Q: The target is large ribosomal subunit protein bL17, with this sequence: MRHGHGLRKLNRSSSHRLAMLQNMMNSLIEHEVIKTTLPKAKELRRVIEPMITLAKQDSVANRRLAFNRLRERASVTKLFNVLGPHFRLRPGGYTRILKMGFRVGDNAPMALVELVDRPGVATEENNSASAEQ

The starting design is a 76-residue minibinder: GGDSEEQRRFLRQILKYIREMARIYEYAAKHGELSEEIKRVFIRKLEVRREIVEEIGNDPELLKLIEEVLELIKSQ

A model of the two together, with the target as the first chain:
């Protein structure tokens, strides 16, 4: 049932979608886990993974690109100082999406989006000679 | 139907994650890689999962396991 057309007709709401994605990216960077709908989770993955890849090369130009998209200095700082270095050895796949079923009320498909555990903590295989342990 | 099967699949994914988290926590603790920032992230990920399991309902054993792992991490 559609009540409360507080939102405008969406045909001109690309800026609203960009703002929503920006907010979700900032939340994911800060908290490393968020809950959202499944379609939004997939969109978030599409935009956050290039941001993490960008952060592997720390330069003024790349920080400026990230700020233009995130608009939050704290997020850019964490992205480049923490997340980029921590995912440096991982070629991609920095996010995990867990399907959670459907939300009561509007029956929206829900998902958990999170950054995978950092390479130094995750079960990255040791390439030392004593791997038999 | 579908809710039950999807619910069981979701809860199994959560259980697998909690087991993996426990392993990662033990590894990080053994190797001195367990910073307060890492603990905070683990706690947040577990708390979000607890909330989701509560919203779905009907798995008190999984909730108890999540709470046990949370207590383990917070007591360190």
């Amino acid at each position: 049932m559609r009540h409360g057309h507080g939102l405008r007709k969406l045909n001109r709401s690309s800026s609203h979608r960009l703002a929503m994605l920006q907010n979700m990216m900032n939340s994911l960077i800060e908290h490393e886990v968020i809950k959202t709908t499944l379609p939004k989770a997939k969109e978030l993955r599409r935009v956050i993974e290039p941001m993490i890849t960008l952060a592997k090369q720390d330069s003024v130009a790349n920080r400026r690109l990230a700020f233009n998209r995130l608009r939050e200095r704290a997020s850019v700082t964490k992205l480049f100082n923490v997340l980029g270095p921590h995912f440096r050895l991982r070629p991609g796949g920095y996010t995990r999406i867990l399907k959670m079923g459907f939300r009561v009320g509007d029956n929206a498909p829900m998902a958990l989006v999170e950054l995978v555990d950092r390479p130094g903590v995750a079960t990255e295989e040791n390439n030392s000679a004593s791997a038999e342990q | 139907g579908g809710d039950s099967e999807e619910q069981r699949r979701f809860l199994r994914q959560i259980l697998k994650y909690i087991r993996e988290m426990a392993r990662i926590y033990e590894y990080a603790a053994k190797h001195g890689e367990l910073s307060e920032e890492i603990k905070r992230v683990f706690i947040r990920k577990l708390e979000v999962r607890r909330e989701i399991v509560e919203e779905i309902g009907n798995d008190p054993e999984l909730l108890k396991l999540i709470e046990e792992v949370l207590e383990l991490i917070k007591s360190q």

How does it sit on the target?

A: It uses two helices. On helix 1, F10 rests against target K99 and M100, Y17 against target R96, and I24 against target D117, V121 and A122. On helix 2, V48 and I52 cover hydrophobic surface at target L112 and M100, while K45, R49 and E55 form salt bridges with target D117, E114 and K35, respectively. All structures and effects described here are computed, not measured.

Q: With that design as the incumbent, what do the binder edits I24K and E26A do?

A: Computed binding goes down. I24 loses the hydrophobic side chain that lay against target D117, V121 and A122, whereas E26 had no consistent partner. That makes I24K the likelier cause, but the edits come together and the new design cannot be placed reliably.

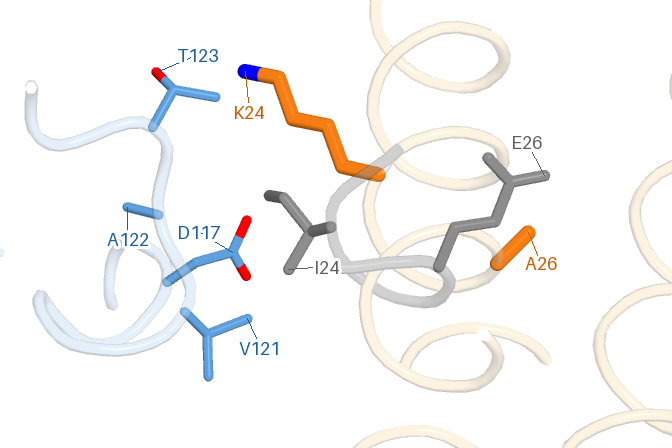
I24K and E26A overlaid on the earlier pose near target D117, V121 and A122, with old side chains gray, new ones orange and target residues blue. In every panel, a dashed line is a polar contact in that particular model; the description keeps to bonds found in a majority of the models.

Q: What about E6S, Y27R and E55D?

A: They are predicted to be tolerated, with no real gain, so the incumbent stays. E6 only grazed target G101 and F102, as Y27 did target G120, V121 and N126, and neither replacement holds a contact. The shorter D55 gives up the salt bridge to target K35, suggesting that this pairing is dispensable.

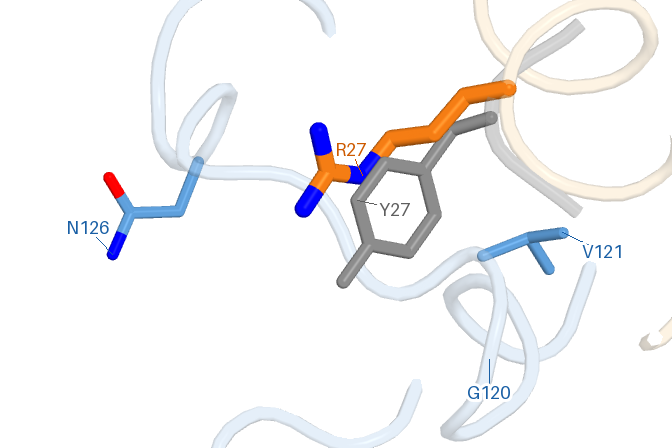
Y27R with target G120, V121 and N126.

Q: How does M21K fare?

A: It is predicted to improve binding, and this design becomes the incumbent. M21 on helix 1 hardly reached target D117, but lysine forms a salt bridge with it. Putting a positive tip on a similarly long side chain plausibly explains the gain, even though binder R44 loses its hydrogen bond to target H31.

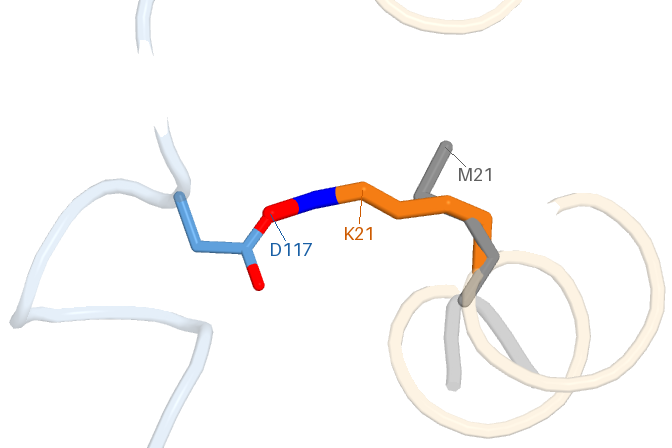
M21K beside target D117.

Q: And F10Y together with R49Y?

A: Computed binding goes up sharply, and both edits are carried forward. R49 paired with target E114 but sat close to the positive target R96. Y49 keeps the contact with target L112 and lies against E114, hydrogen bonding to it, presumably without that repulsion. Binder position 10 moves from target M100 to K99.

The pose shifts too, bringing binder Q7 onto target G101 and binder I14 onto target L98 and L112, while binder K45 loses a salt bridge to E114. The credit cannot be divided between the edits.

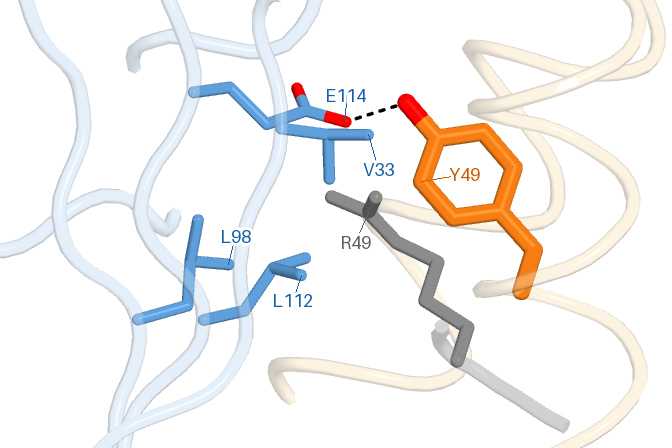
R49Y among target V33, L98, L112 and E114.

Q: What happens with K45L?

A: The edit is predicted to be very damaging. From helix 2, K45 lay along target E32, V33 and E114, hydrogen bonded to the backbone of target L115 and paired with target D117. Leucine has no polar tip and keeps only V33. In the shifted pose, binder Y10 gains target M100, but binder Q7 leaves G101, I14 leaves L112 and Y17 loses its hydrogen bond to E114. The incumbent stays.

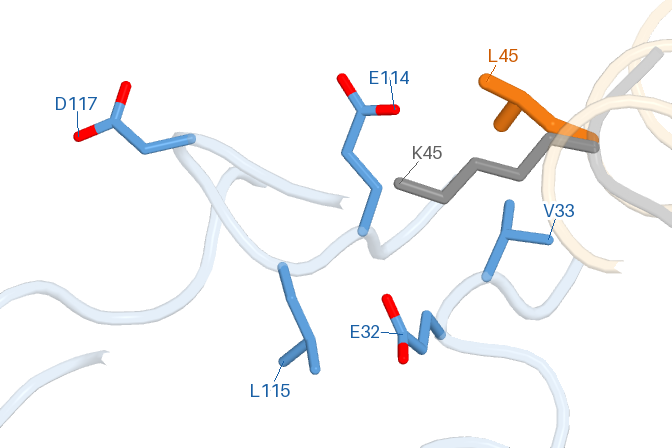
K45L with target E32, V33, E114, L115 and D117.

Q: What if K45G is combined with E51W?

A: Computed binding goes down steeply, and neither edit is kept. Glycine removes the entire K45 side chain, and tryptophan cannot reproduce the salt bridge from binder E51 to target K35. Losing the lysine may be enough, given K45L, but there is no trustworthy pose in which to inspect the new contacts.

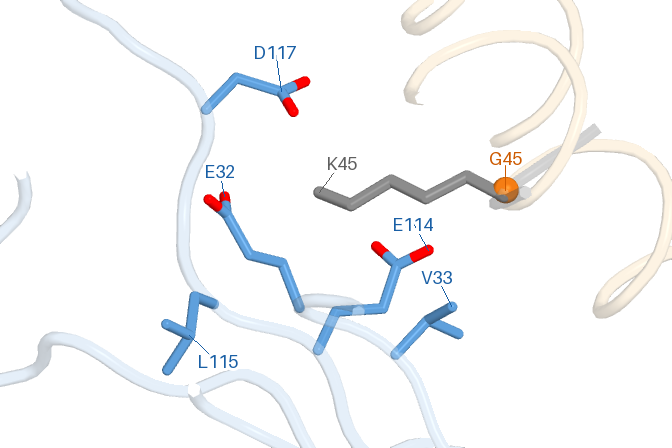
K45G overlaid on the earlier pose with target E32, V33, E114, L115 and D117.

Q: And K45F alone?

A: It is predicted to impair binding severely, so K45 remains. The ring still meets target E32, V33 and E114 and adds R118 and P119, but the bonds to L115 and D117 are gone. The binder shifts and suffers the same losses at Q7, I14 and Y17 as with K45L, while gaining contacts with target M100 and L98 and a salt bridge from its E20 to target R96. Extra packing apparently cannot replace the lysine's amine.

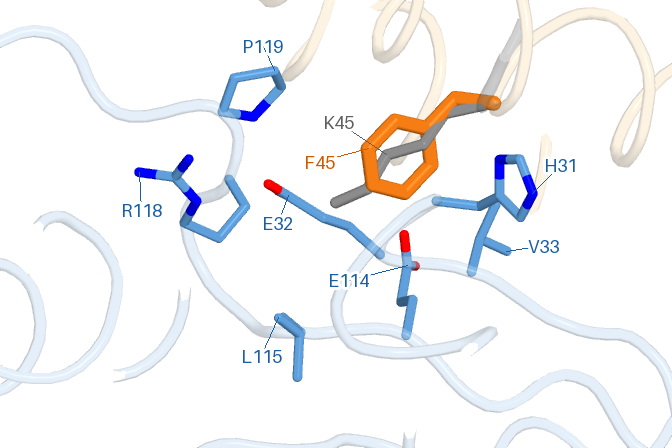
K45F with target E32, V33, E114, L115, R118 and P119.

Q: What does I14G do on helix 1?

A: Computed binding goes down, and the edit is dropped. I14 covered the hydrophobic patch of target L98, M100 and L112, while glycine only skims the first two. Binder Y17 picks up L112 and K45 regains its salt bridge to target E114, but Q7 and Y49 lose packing. The likely cost is the uncovered patch, perhaps compounded by glycine's tendency to weaken helices.

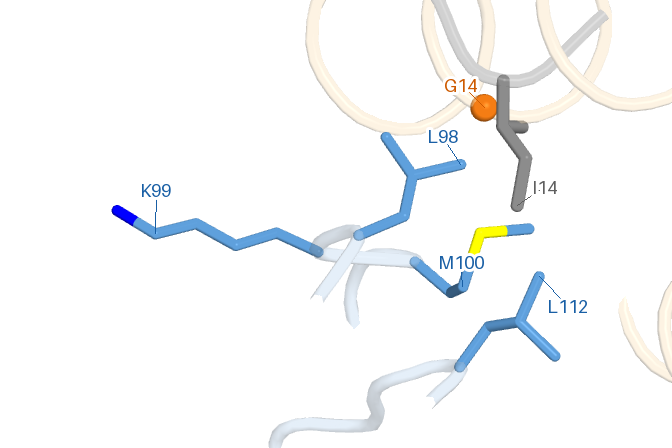
I14G facing target L98, K99, M100 and L112.

Q: How about I52L on helix 2?

A: This is predicted to impair binding, so the incumbent keeps I52. Both side chains touch target K35, M100 and L112, and the contacts do not explain the difference. Isoleucine's branching may simply fit this spot better.

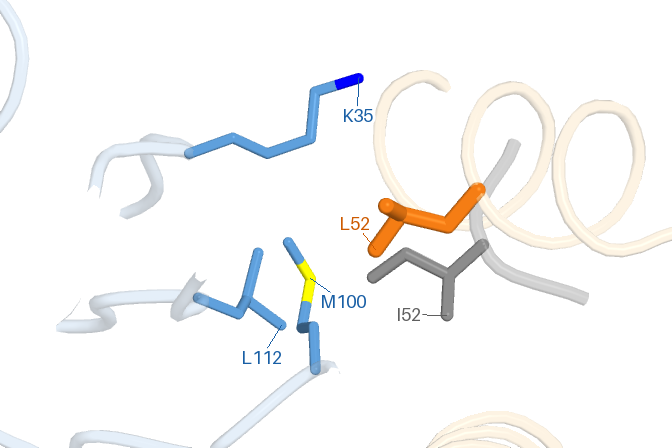
I52L against target K35, M100 and L112.

Q: What comes of K45Y with Y49W?

A: The pair is predicted to be highly damaging and is not kept. Y45 touches target V33 and hydrogen bonds to target E114, but lacks the links to L115 and D117. W49 lies on target L98 and L112 and gives up tyrosine's bond to E114. The pose moves, adding packing by binder E55 and I56 but pulling Q7 off target G101 and I14 off L98 and L112. Since other K45 replacements also cost heavily, the effect of W49 itself is unclear.

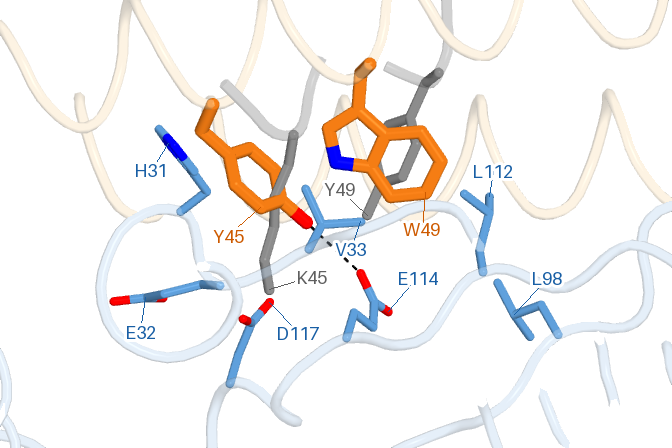
K45Y and Y49W with target V33, L98, L112, E114 and D117.

Q: And a design with I14E and K21Y?

A: Computed binding goes far down, leaving the incumbent in place. No dependable pose emerges, so any explanation rests on the old contacts. I14E puts a charge where the binder met target L98, M100 and L112, and K21Y removes the charge that paired with target E114 and D117. Either could hurt.

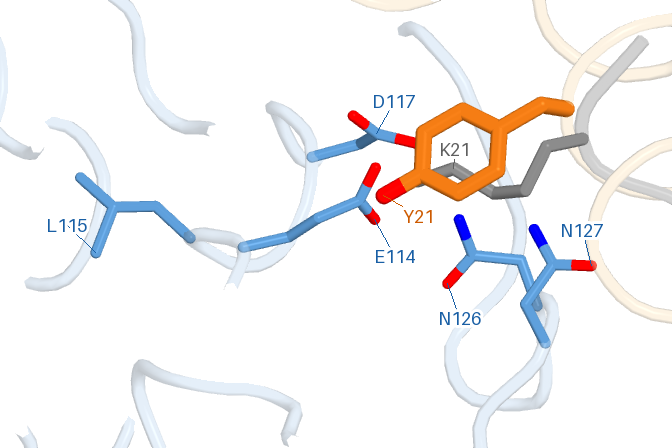
K21Y overlaid on the earlier pose near target E114, L115 and D117.

Q: What about E6L, Y10E and L11H?

A: Together they are predicted to be advantageous, and all three enter the incumbent. E6 had no lasting contact, whereas L6 rests on target F102, a natural hydrophobic partner. E10 keeps Y10's contact with target K99 and adds target G101, hydrogen bonding to its backbone. H11, like L11, only brushes the target around M100. The new contacts point to positions 6 and 10, though no edit is isolated.

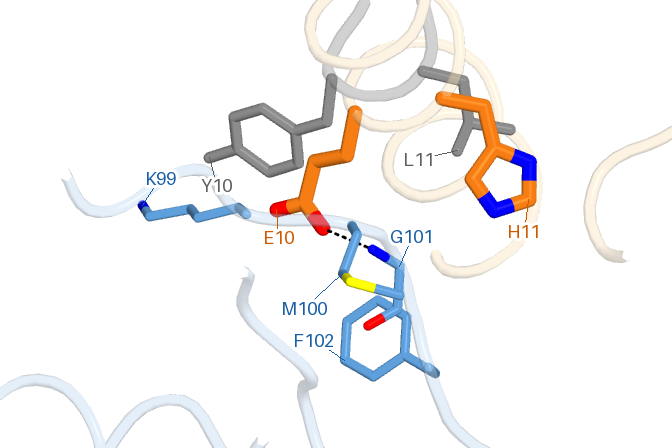
Y10E and L11H along target K99, M100, G101 and F102.

Q: How do Y27N, A28I and E55V compare with that incumbent?

A: Computed binding is essentially unchanged, so they are not adopted. Binder position 27 has no stable partner either way. I28 gains a contact with target V121 that alanine lacked, V55 loses the salt bridge to target K35, and binder R44 loses its hydrogen bond to target H31. These changes may each be minor, or they may cancel.

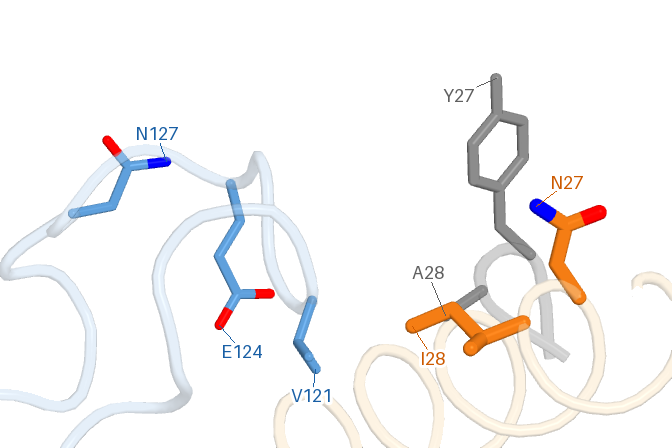
A28I and Y27N near target V121, E124 and N127.

Q: What is the effect of R44N with I52Q?

A: They are predicted to impair binding greatly, and the incumbent stands. N44 keeps arginine's hydrogen bond to target H31 but not its packing. Q52 still meets target K35 and M100 but loses L112, and binder Q7, E10 and I14 lose contacts as well. A polar amide on the hydrophobic patch is a plausible cause, given the sensitivity to I52L, but R44N may contribute.

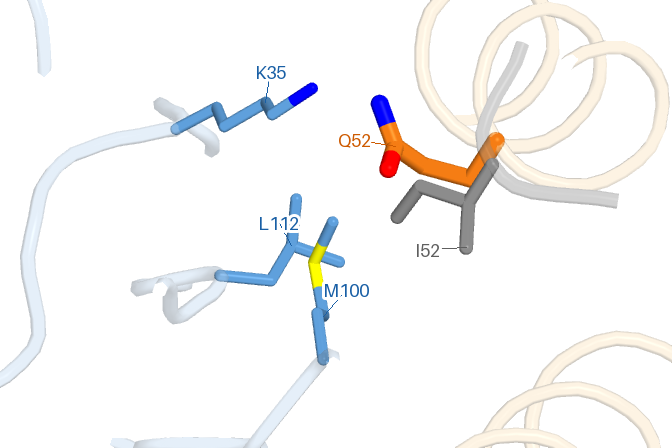
I52Q against target K35, M100 and L112.

Q: And D3L with R44K?

A: This pair is predicted to be tolerated, without displacing the incumbent. D3 was only just in reach of target N107, while L3 settles against target F102. K44 stays against target H31 without the hydrogen bond. Neither the added hydrophobic contact nor the missing bond seems decisive, unless they offset each other.

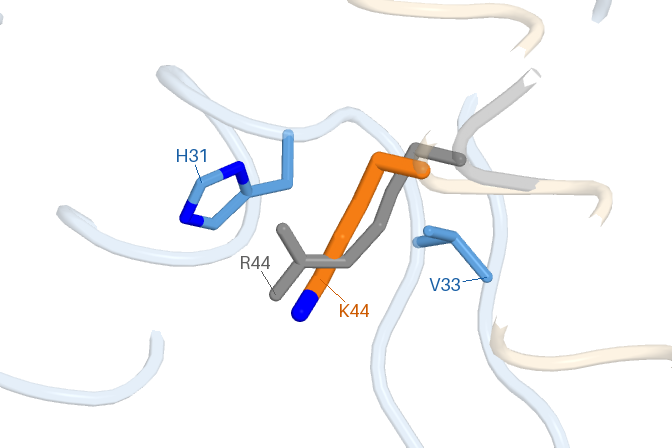
R44K beside target H31 and V33.

Q: What do K21L and I24Y do?

A: Computed binding goes down a long way, and both are discarded. L21 cannot form the lysine's salt bridge and scarcely contacts target D117, while binder position 24 moves from target E125 to R118. In the shifted pose, binder E20 pairs with target R96, but binder L6, Q7 and E10 lose contacts at target F102 and G101. Loss of the charge at 21 is a reasonable suspect, though I24Y is not cleared.

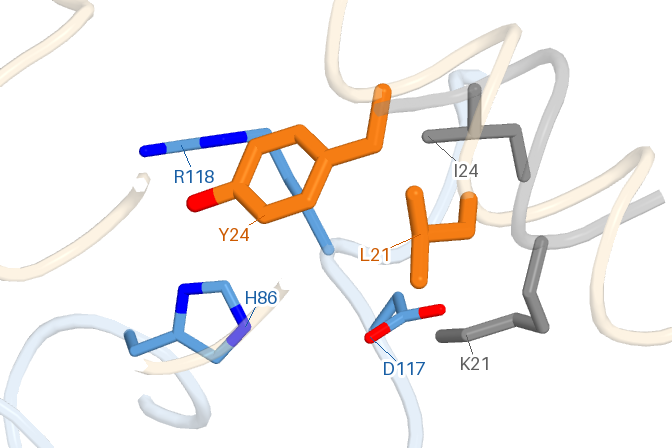
I24Y and K21L near target H86, D117 and R118, with the old binder overlaid on the new pose.

Q: How does a design with Y17D, K21N and E51D fare?

A: The combination is predicted to be severely damaging and is not carried forward. Y17 lay across target R96, L98 and E114 and hydrogen bonded to E114, while K21 and E51 paired with target D117 and K35. The new design's placement is uncertain. All three side chains get shorter, and helix 1 becomes more negative opposite acidic target residues, which could explain the loss.

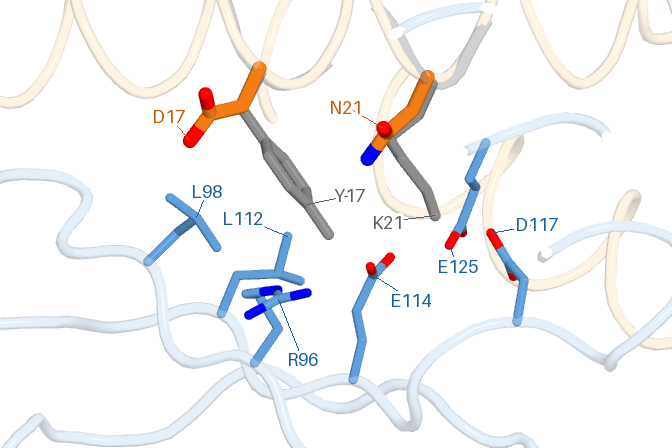
Y17D and K21N overlaid on the earlier pose with target R96, L98, E114 and D117.

Q: What about Y25R?

A: Computed binding stays about level, so Y25 remains. The tyrosine lay against target D117 and hydrogen bonded to it, and arginine makes a salt bridge instead. Binder R44 also loses its bond to target H31. With binder K21 and K45 already paired to D117, another positive charge may have little to add.

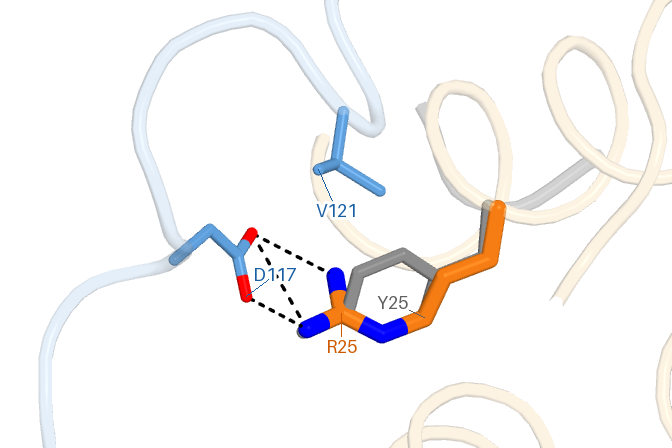
Y25R with target D117 and V121.

Q: And K21M with E37Y?

A: They are predicted to impair binding strongly, and the incumbent holds. M21 trades the salt bridge to target D117 for a glancing contact. Y37 removes a like-charge approach to target E32, hydrogen bonds to it and reaches target V82, but sacrifices E37's salt bridges to target K78 and R118. The pose shifts, with binder V48 and I56 gaining contacts as L6, Q7 and I14 lose them. Reversing M21K probably accounts for part of the drop, but the share of E37Y is unknown.

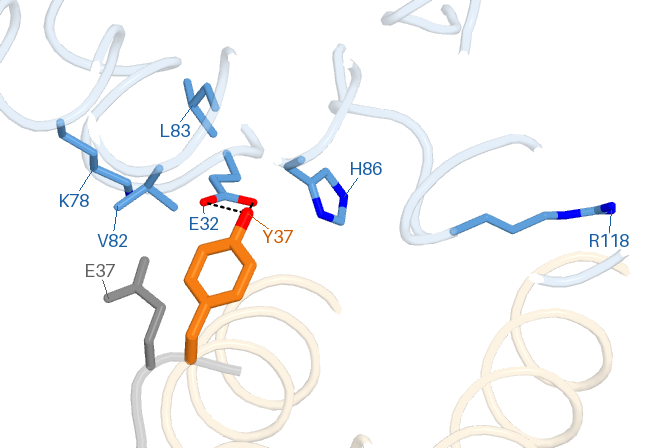
E37Y among target E32, K78, V82 and R118.

Q: Which design is best overall?

A: The incumbent, which differs from the start by E6L, F10E (by way of Y10), L11H, M21K and R49Y. Its sequence is: GGDSELQRREHRQILKYIREKARIYEYAAKHGELSEEIKRVFIRKLEVYREIVEEIGNDPELLKLIEEVLELIKSQ

Its computed binding is far above that of the starting design, and its interface is predicted with confidence.

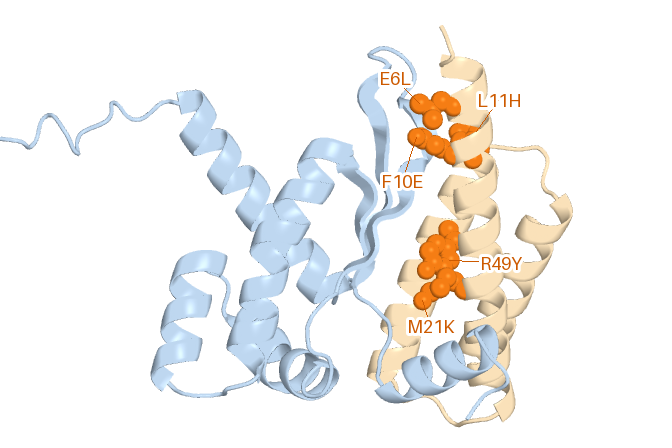
The whole final complex, with the target pale blue, the binder pale orange and side chains that differ from the start as orange spheres.

Q: What does this target want from a binder?

A: The predictions favor lysines at binder positions 21 and 45, both paired with target D117, with K45 also bonding to the target backbone at L115. They favor hydrophobic cover over target L98, M100 and L112 from binder I14 and I52, with isoleucine preferred even to leucine at 52. The best design also presents Y17 and Y49 to target E114, combining packing with hydrogen bonds, and holds target G101 and F102 through hydrophobic L6 and polar Q7 and E10, although none of these is examined alone.

Binder positions 3, 25, 27, 28 and 55 appear more permissive, and 44 accepts lysine. The predictions argue against uncharged replacements at 21 or 45, however well they pack, and against glycine at 14. Less directly, the combined edits warn against acidic side chains at 14 or 17 and a polar one at 52.